Target, the endolytic peptidoglycan transglycosylase RlpA from bacteria (possibly one domain of it): MTFPLRWLWWLPVVLLVQSCSSDPVPPVAPAAPNVTVQGMASYYGARHHGRKTASGERFNKDALTAAHRTLPFGTRVRVTNLNNRKSVIVRINDRGPYARGRIIDLSEQAARELNMIRQGVARVELERLE
Starting antibody Fv, heavy chain (HC) then light chain (LC): VH: EVQLQESGPSLVKPSQTLSLTCSVTGDSVSSRLWSWIRKFPGNKLEYMGYIDKFGDTYYHPSLKSRISITRDTSKNQYYLQLNSVTTEDTATYYCASDLEDVWGAGTTVTVSS VL: DIVLTQSPATLSVTPGDSVSLSCRASQSVGGDLHWYQQKSHESPRLLIKYASTLVSGIPSRFSGSGSGTDFTLSINSVETEDFGMYFCQQDDNDHVTFGGGTKLEIK

Structure prediction before any mutation:
Amino acid sequence: MTFPLRWLWWLPVVLLVQSCSSDPVPPVAPAAPNVTVQGMASYYGARHHGRKTASGERFNKDALTAAHRTLPFGTRVRVTNLNNRKSVIVRINDRGPYARGRIIDLSEQAARELNMIRQGVARVELERLE
Amino acid sequence: EVQLQESGPSLVKPSQTLSLTCSVTGDSVSSRLWSWIRKFPGNKLEYMGYIDKFGDTYYHPSLKSRISITRDTSKNQYYLQLNSVTTEDTATYYCASDLEDVWGAGTTVTVSS
Amino acid sequence: DIVLTQSPATLSVTPGDSVSLSCRASQSVGGDLHWYQQKSHESPRLLIKYASTLVSGIPSRFSGSGSGTDFTLSINSVETEDFGMYFCQQDDNDHVTFGGGTKLEIK
Repeated sequence: MTFPLRWLWWLPVVLLVQSCSSDPVPPVAPAAPNVTVQGMASYYGARHHGRKTASGERFNKDALTAAHRTLPFGTRVRVTNLNNRKSVIVRINDRGPYARGRIIDLSEQAARELNMIRQGVARVELERLE
Repeated sequence: EVQLQESGPSLVKPSQTLSLTCSVTGDSVSSRLWSWIRKFPGNKLEYMGYIDKFGDTYYHPSLKSRISITRDTSKNQYYLQLNSVTTEDTATYYCASDLEDVWGAGTTVTVSS
Repeated sequence: DIVLTQSPATLSVTPGDSVSLSCRASQSVGGDLHWYQQKSHESPRLLIKYASTLVSGIPSRFSGSGSGTDFTLSINSVETEDFGMYFCQQDDNDHVTFGGGTKLEIK
């Protein structure tokens, strides 16, 4: 009965190997919000207030909303100002921005909560919530 | 390189309107937020207000009834208008984009009879 | 308005000394505090933004620290070109105020 003892020492090695890299990345939080998406943010001017957004909702400068190129409307995103580490959660209700390097346009109120009005354009980090 | 230059009167009588011009070169006046900041004789600084890239303005509450900041994109200038001045408005006035460290040289305005 | 109280009002030092200038806010401003230098007959100059970020081109002997209500500007080994006024500024979006200043002068 010499075989049973020889294969037991493999179990720890197999476990270590599987914990290292052989797991398919569980789509573990696959849609795992890409917490490392960074880029430039700007905000809408107050003159846009009341204009229809791409979602059909009218822009309200005092609501916590934003424009994004591709995220579904209704998506909630945490936006962090990388200069001062302030953050705000916005709901995507519009499309754009399309300028190079710009990844989100914020409502005026969202920009105020990030303390970025005087900056105008700030480096931010986006985290999709869900 | 962005440069700012203030121009306007050096002497204004009490109750009159102070009008200053800031000439912007090296950038469009509509490309960023521009401010007016003044320094009183006691080395005290006051942030008066701004005009942002959209043309929207902010004014310090203590000045809100007397101040106007406007711009002219065709001349690449922005302006300060301060109504009903008193001797307490005697100061050196700066046009600036202060968080980007862009300042005019300043212009001293004396309010005196 | 958020009041910024700078101390001391005047600081007399010999070149080579290391110094600290204090700025205290009447309520928290988080990290939205900036430091300016103004020498005689010159416009203000931004030294530090967001409490601790050294502006490009400013000598590394300048540093900033603090958050919330208590902030410090430090100058390691003061040089003769450093004498002048130092102002803190808080930037709560539209609600911008300056401290009363600290005069750094030669002893």

RlpA is a bacterial enzyme that cuts the glycan strands of the cell wall. Residues are numbered sequentially along each chain shown, so antibody positions may differ from standard schemes.

In the starting model, target R118 sat at the center of the site. HC L33, Y47, Y50 and L99 lay against it, as did LC D91 and V96, while HC D98 and LC D91 formed salt bridges with it. To one side, HC F54 covered target Y43, Y44 and G45, and HC K53 hydrogen-bonded to S42. To the other, LC D32, Y50 and N93 met a polar stretch that included target N83, N84, N115 and Q119. Two more basic target residues, K86 and R112, paired with LC D32 and LC D94.

The structures are modelled, and every effect on binding given here is a computed estimate, not a laboratory measurement. Each trial is compared with the working design, meaning the best design up to that point.

## Trial 1: HC K53→R/HC D98→N

The replacements were HC K53→R in CDR-H2 and HC D98→N in CDR-H3. Together they were predicted to boost binding, and both were carried forward. K53 had hydrogen-bonded to target S42; R53 kept that bond and added contact with G120, including a hydrogen bond to its backbone. D98 had formed a salt bridge with target R118, whereas N98 hydrogen-bonded to the backbone of Q119. Arginine's larger polar group may have helped it reach G120, but the trial cannot divide the credit between the two positions.

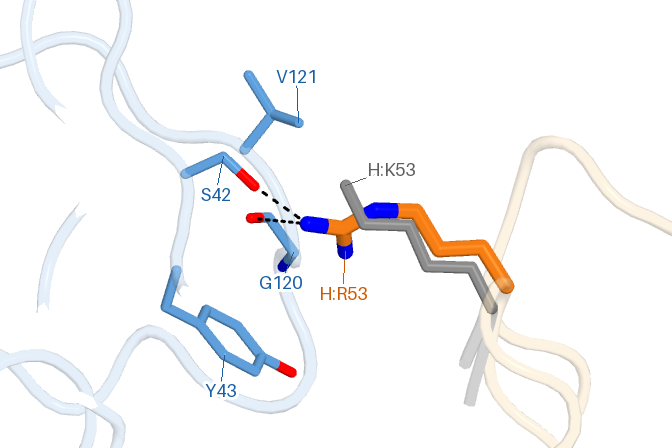
Close-up of HC K53→R with target S42, Y43, G120 and V121; the old side chain is gray, the new one orange and the target's residues blue. In every panel, a dashed line is a polar contact in that particular model; some don't hold up in repeat predictions, and the text doesn't count them.

## Trial 2: LC N93→D

This replacement, in CDR-L3, was expected to reduce affinity, so N93 stayed. The N93 side chain had hydrogen-bonded to the backbone of target R112 and lain against R112, N115 and I117, while its own backbone bonded to N115 and R118. D93 only grazed N115. A new salt bridge between neighboring LC D92 and target K86 evidently did not compensate. Asparagine and aspartate are close in size, so the change from a neutral amide to a charged group probably upset this network.

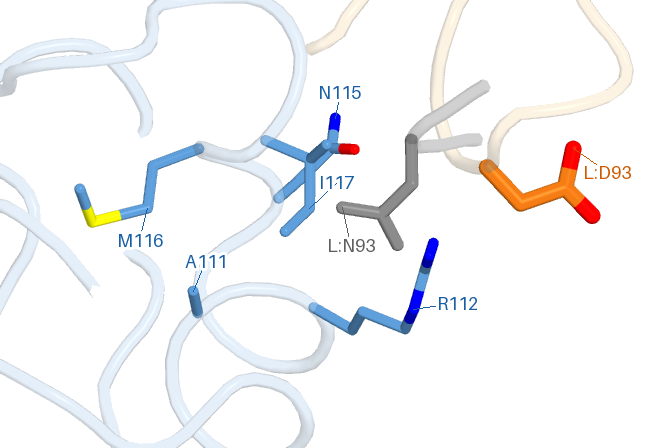
Close-up of LC N93→D with target A111, R112, N115, M116 and I117.

## Trial 3: LC G31→S

With LC G31→S, in CDR-L1, binding was predicted to improve, and S31 joined the working design. Glycine, which has no side chain beyond a hydrogen, had made no lasting contact with the target. S31 came into light contact with target N83 and N84. A small polar side chain plausibly suits these two polar residues, though so slight a contact explains the gain only in part.

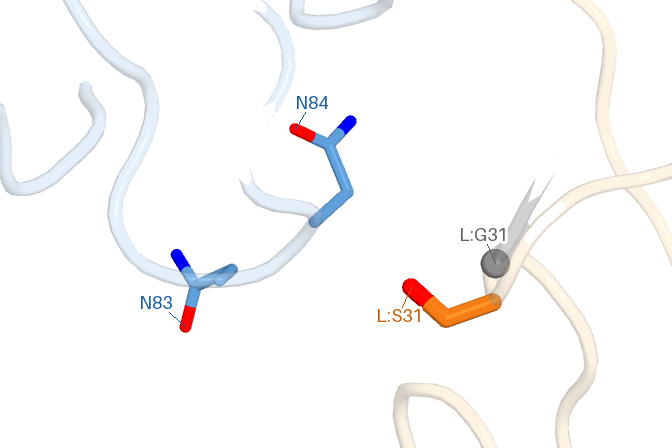
Close-up of LC G31→S with target N83 and N84.

## Trial 4: LC D32→N

Next to that serine in CDR-L1, LC D32→N was predicted to diminish binding, and D32 was retained. D32 had hydrogen-bonded to target N84 and N115 and rested against N84; N32 kept only the bond to N115. Nearby, LC N93 lost its contacts with target R112, and HC D56 came close to target E108, which has the same charge. Since the two side chains are similar in size, the lost negative charge is a likely factor on a surface that includes basic K86.

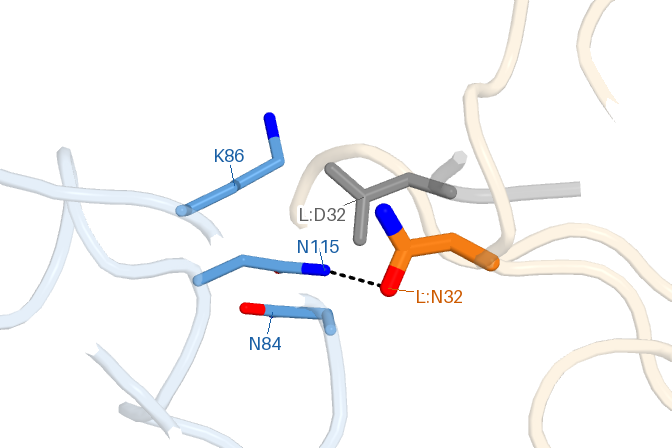
Close-up of LC D32→N with target N84, K86 and N115.

## Trial 5: LC N93→S

A second replacement at this CDR-L3 position, LC N93→S, was also expected to reduce affinity and was not kept. N93 had again bonded to the backbone of target R112, touched R112, N115 and I117, and made a backbone hydrogen bond to N115. S93 retained only slight contact with N115. Serine is polar but shorter, so it probably could not fill the same space. As in Trial 2, LC D92 gained a salt bridge with target K86 without rescuing the prediction.

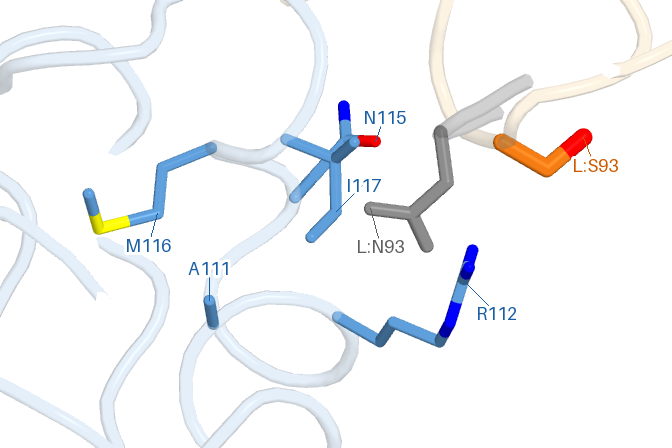
Close-up of LC N93→S with target A111, R112, N115, M116 and I117.

## Trial 6: HC F54→I

For HC F54→I, in CDR-H2, a large loss of binding was predicted, and F54 remained. Phenylalanine had covered target Y43, Y44 and G45, with a hydrogen bond from its backbone to R47. I54 kept the backbone bond and touched R47, but lost the other three residues. Isoleucine is also hydrophobic, so greasiness alone does not seem to be enough; the flat aromatic ring probably matters beside the two tyrosines.

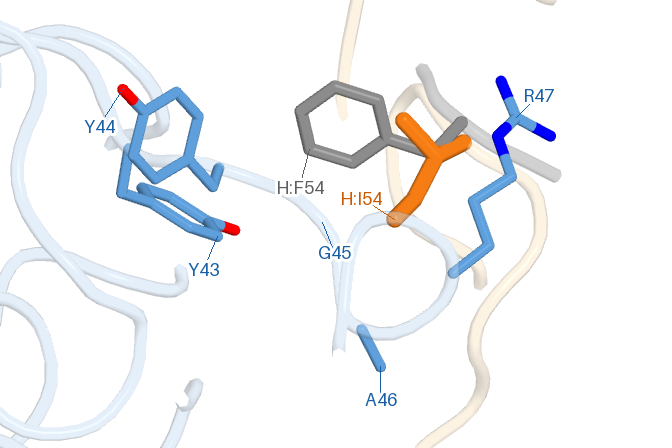
Close-up of HC F54→I with target Y43, Y44, G45, A46 and R47.

## Trial 7: LC D32→S

LC D32→S, back in CDR-L1, was predicted to weaken binding, leaving D32 in place. The hydrogen bonds from D32 to target N84 and N115 gave way to faint contact with both. LC Y50 also lost its hydrogen bond to target Q119, and LC N93 its contacts with R112. New heavy-chain contacts with target Y43, I117 and the G120 backbone did not make up the difference. Serine is both shorter and uncharged, and either property could account for the loss.

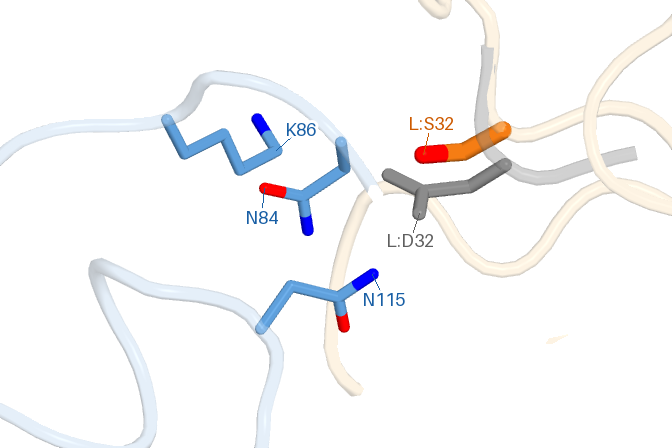
Close-up of LC D32→S with target N84, K86 and N115.

## Trial 8: LC D32→L

The replacement LC D32→L was expected to reduce affinity sharply, and it was dropped. L32 lay against target N83 and N84 but made none of the hydrogen bonds of D32. The whole binder shifted on the target, and LC Y50 lost its contacts with N84 and Q119. A greasy side chain is a poor match for this polar, partly basic surface, although the shift makes it hard to assign the loss to one contact.

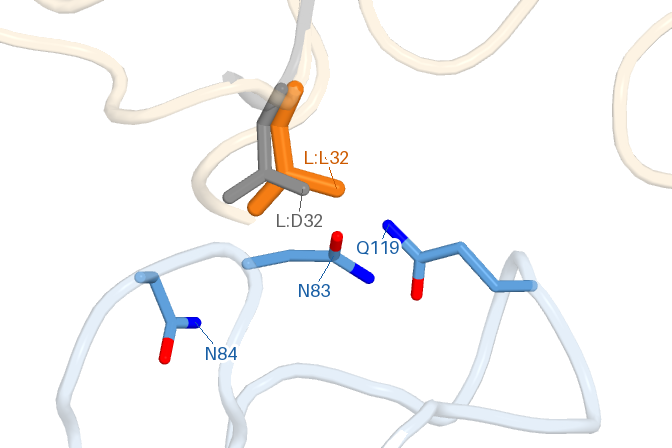
Close-up of LC D32→L with target N83, N84 and Q119, the old binder laid onto the new pose.

## Trial 9: HC F54→L/LC D92→L

HC F54→L in CDR-H2 was combined with LC D92→L in CDR-L3. The pair was predicted to diminish binding severely, and neither replacement was kept. F54 had covered target Y43, Y44 and G45, while D92 had made only marginal contact with N115. The model gave no reliable placement for the new complex, so its contacts cannot explain the result. Nor can the loss be divided between the positions, though the F54 half agrees with Trial 6.

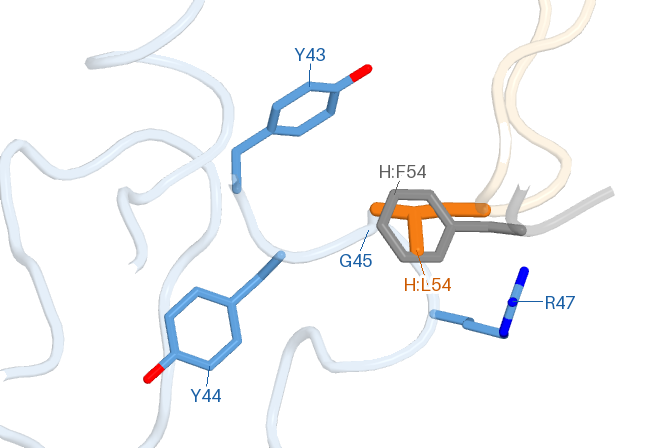
Close-up of HC F54→L with target Y43, Y44, G45 and R47.

## Trial 10: HC E100→P

HC E100→P, in CDR-H3, was expected to enhance affinity, and P100 entered the working design. E100 had formed a salt bridge with target R118; P100 only brushed against it. LC D91 lost its salt bridge with R118 as well. In exchange, HC S35 and the backbone of HC N98 hydrogen-bonded to R118, and HC R53 bonded to the G120 backbone. Those neutral polar contacts may have offset the lost charge pairs, but the contacts do not fully explain the gain.

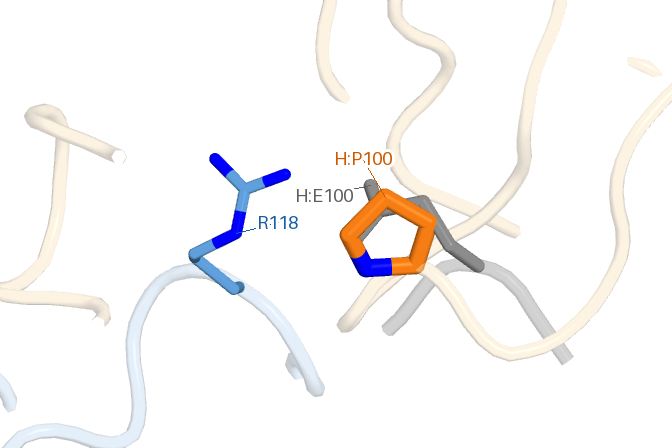
Close-up of HC E100→P with target R118.

## Trial 11: LC Y50→S

In CDR-L2, LC Y50→S was predicted to cause a large drop in binding, and Y50 stayed. The tyrosine had rested against target N83 and Q119 and hydrogen-bonded to Q119; S50 made only faint contact with N83. Across the interface, HC S35 and Y47 also lost their contacts with target R118. Serine keeps a hydroxyl but not the large aromatic ring, so size probably matters here.

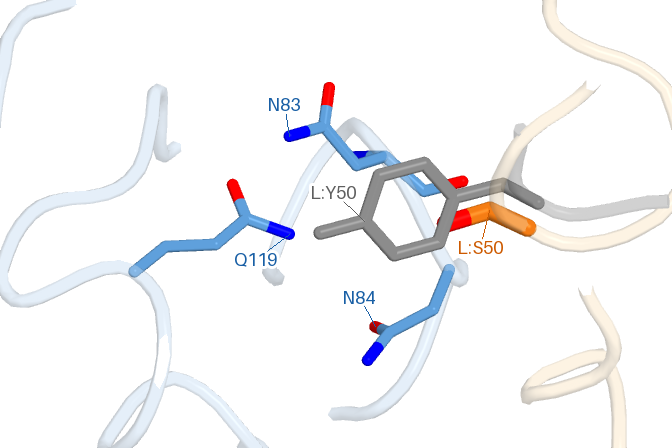
Close-up of LC Y50→S with target N83, N84 and Q119.

## Trial 12: HC F54→Y/LC D32→E

HC F54→Y in CDR-H2 came together with LC D32→E in CDR-L1. The combination was expected to reduce affinity, and the working design was unchanged. Y54 still covered target Y43, Y44 and G45 and added a hydrogen bond to the Y43 backbone. E32 kept its contacts with N84 and N115 but not the salt bridge D32 had made with K86. That lost charge pair may have contributed, since glutamate is longer than aspartate, but the trial does not separate the two replacements.

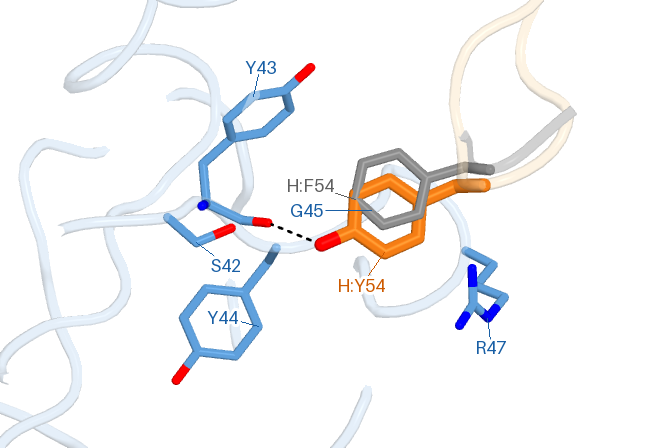
Close-up of HC F54→Y with target S42, Y43, Y44, G45 and R47.

## Trial 13: HC N98→Q/LC Y50→R

The replacements were HC N98→Q in CDR-H3 and LC Y50→R in CDR-L2. Binding was predicted to fall steeply, so both were set aside. Q98 lost the backbone hydrogen bond N98 had made to target R118. R50 still lay against N83 but lost Q119. HC S35 and Y47 again let go of R118, while LC D91 regained its salt bridge there. Arginine is long but not aromatic, which fits Trial 11, yet the share of each replacement is unknown.

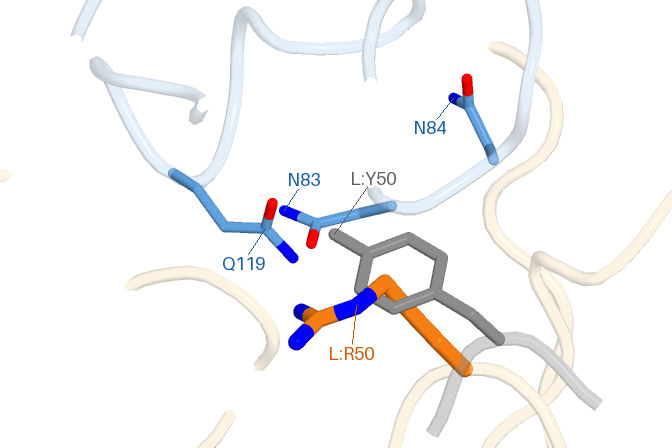
Close-up of LC Y50→R with target N83, N84 and Q119.

## Trial 14: HC L99→D/LC D92→S

HC L99→D and LC D92→S, both in CDR3 loops, were jointly expected to reduce affinity by a wide margin, and neither was adopted. The backbone of L99 had hydrogen-bonded to target R118; D99 had no lasting contact with the target. S92, like D92, made only marginal contact. HC S35 and Y47 lost R118 too. An acid might have been expected to suit basic R118, but in this model D99 did not reach it. The effects of the two replacements remain entangled.

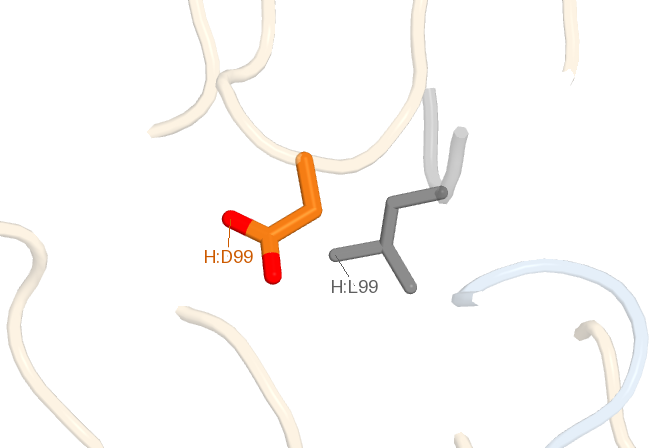
Close-up of HC L99→D, the old binder laid onto the new pose, with no target residue close enough to be drawn.

## Trial 15: LC D91→Y/LC N93→H

Two CDR-L3 replacements, LC D91→Y and LC N93→H, were together predicted to diminish binding greatly, and the working design stood. Y91 kept the backbone hydrogen bond to target N115 and the contact with R118, and also touched N115. H93 kept its hydrogen bonds to R112 and N115 but lost its contact with I117. With so much preserved, the contacts do not account for the size of the loss. Removing the negative charge of D91 near R118 is one possible factor.

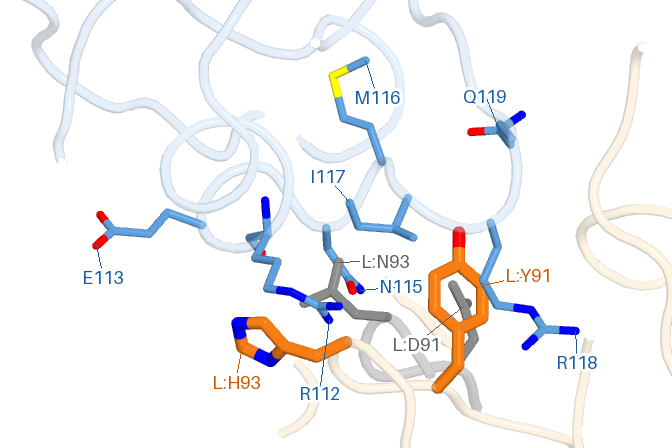
Close-up of LC N93→H and LC D91→Y with target R112, E113, N115, M116, I117, R118 and Q119.

## The final design

The best design carried HC K53→R, HC D98→N, HC E100→P and LC G31→S. Its predicted binding was far better than that of the start.

Final design, HC then LC: VH: EVQLQESGPSLVKPSQTLSLTCSVTGDSVSSRLWSWIRKFPGNKLEYMGYIDRFGDTYYHPSLKSRISITRDTSKNQYYLQLNSVTTEDTATYYCASNLPDVWGAGTTVTVSS VL: DIVLTQSPATLSVTPGDSVSLSCRASQSVGSDLHWYQQKSHESPRLLIKYASTLVSGIPSRFSGSGSGTDFTLSINSVETEDFGMYFCQQDDNDHVTFGGGTKLEIK

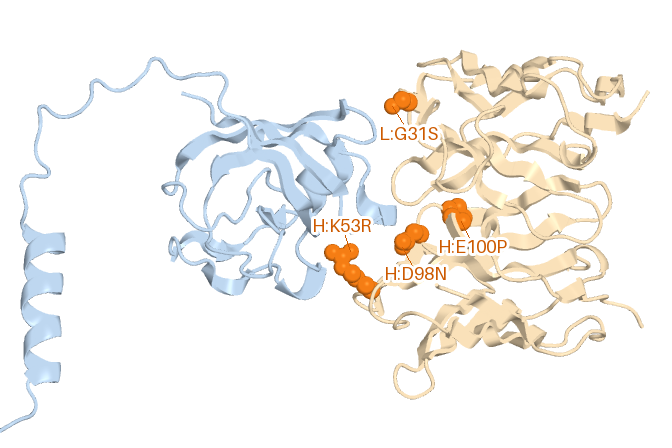
The whole final complex, target pale blue and binder pale orange, with the side chains that differ from the start as orange spheres.

## What this target wants from a binder

Against target Y43, Y44 and G45, the predictions favor an aromatic side chain at HC 54. Isoleucine alone was much worse; leucine and tyrosine also lost, but only in pairs.

At LC 32, facing target N84, N115 and K86, they favor a short acid. Asparagine, serine and leucine each lost alone, leucine most heavily; glutamate remains uncertain because it was paired. LC 50 favors tyrosine, whose ring covers N83 and Q119: serine was much worse alone, and arginine was much worse in a pair. LC 93 favors asparagine beside R112, N115 and I117, since neither a charged nor a smaller replacement held its contacts.

Small polar gains also count. Serine at LC 31 helped by itself, and arginine at HC 53 reached G120 in a favorable pair.

Target R118 carries a caution. It is basic, yet the predictions improved when HC E100 gave up its salt bridge, and again when HC D98 did so alongside another replacement. Hydrogen bonds and close packing from several residues appear to serve it well, so adding acids there is not a safe rule. Above all, avoid greasy side chains at LC 32 and the loss of the aromatic rings at HC 54 and LC 50.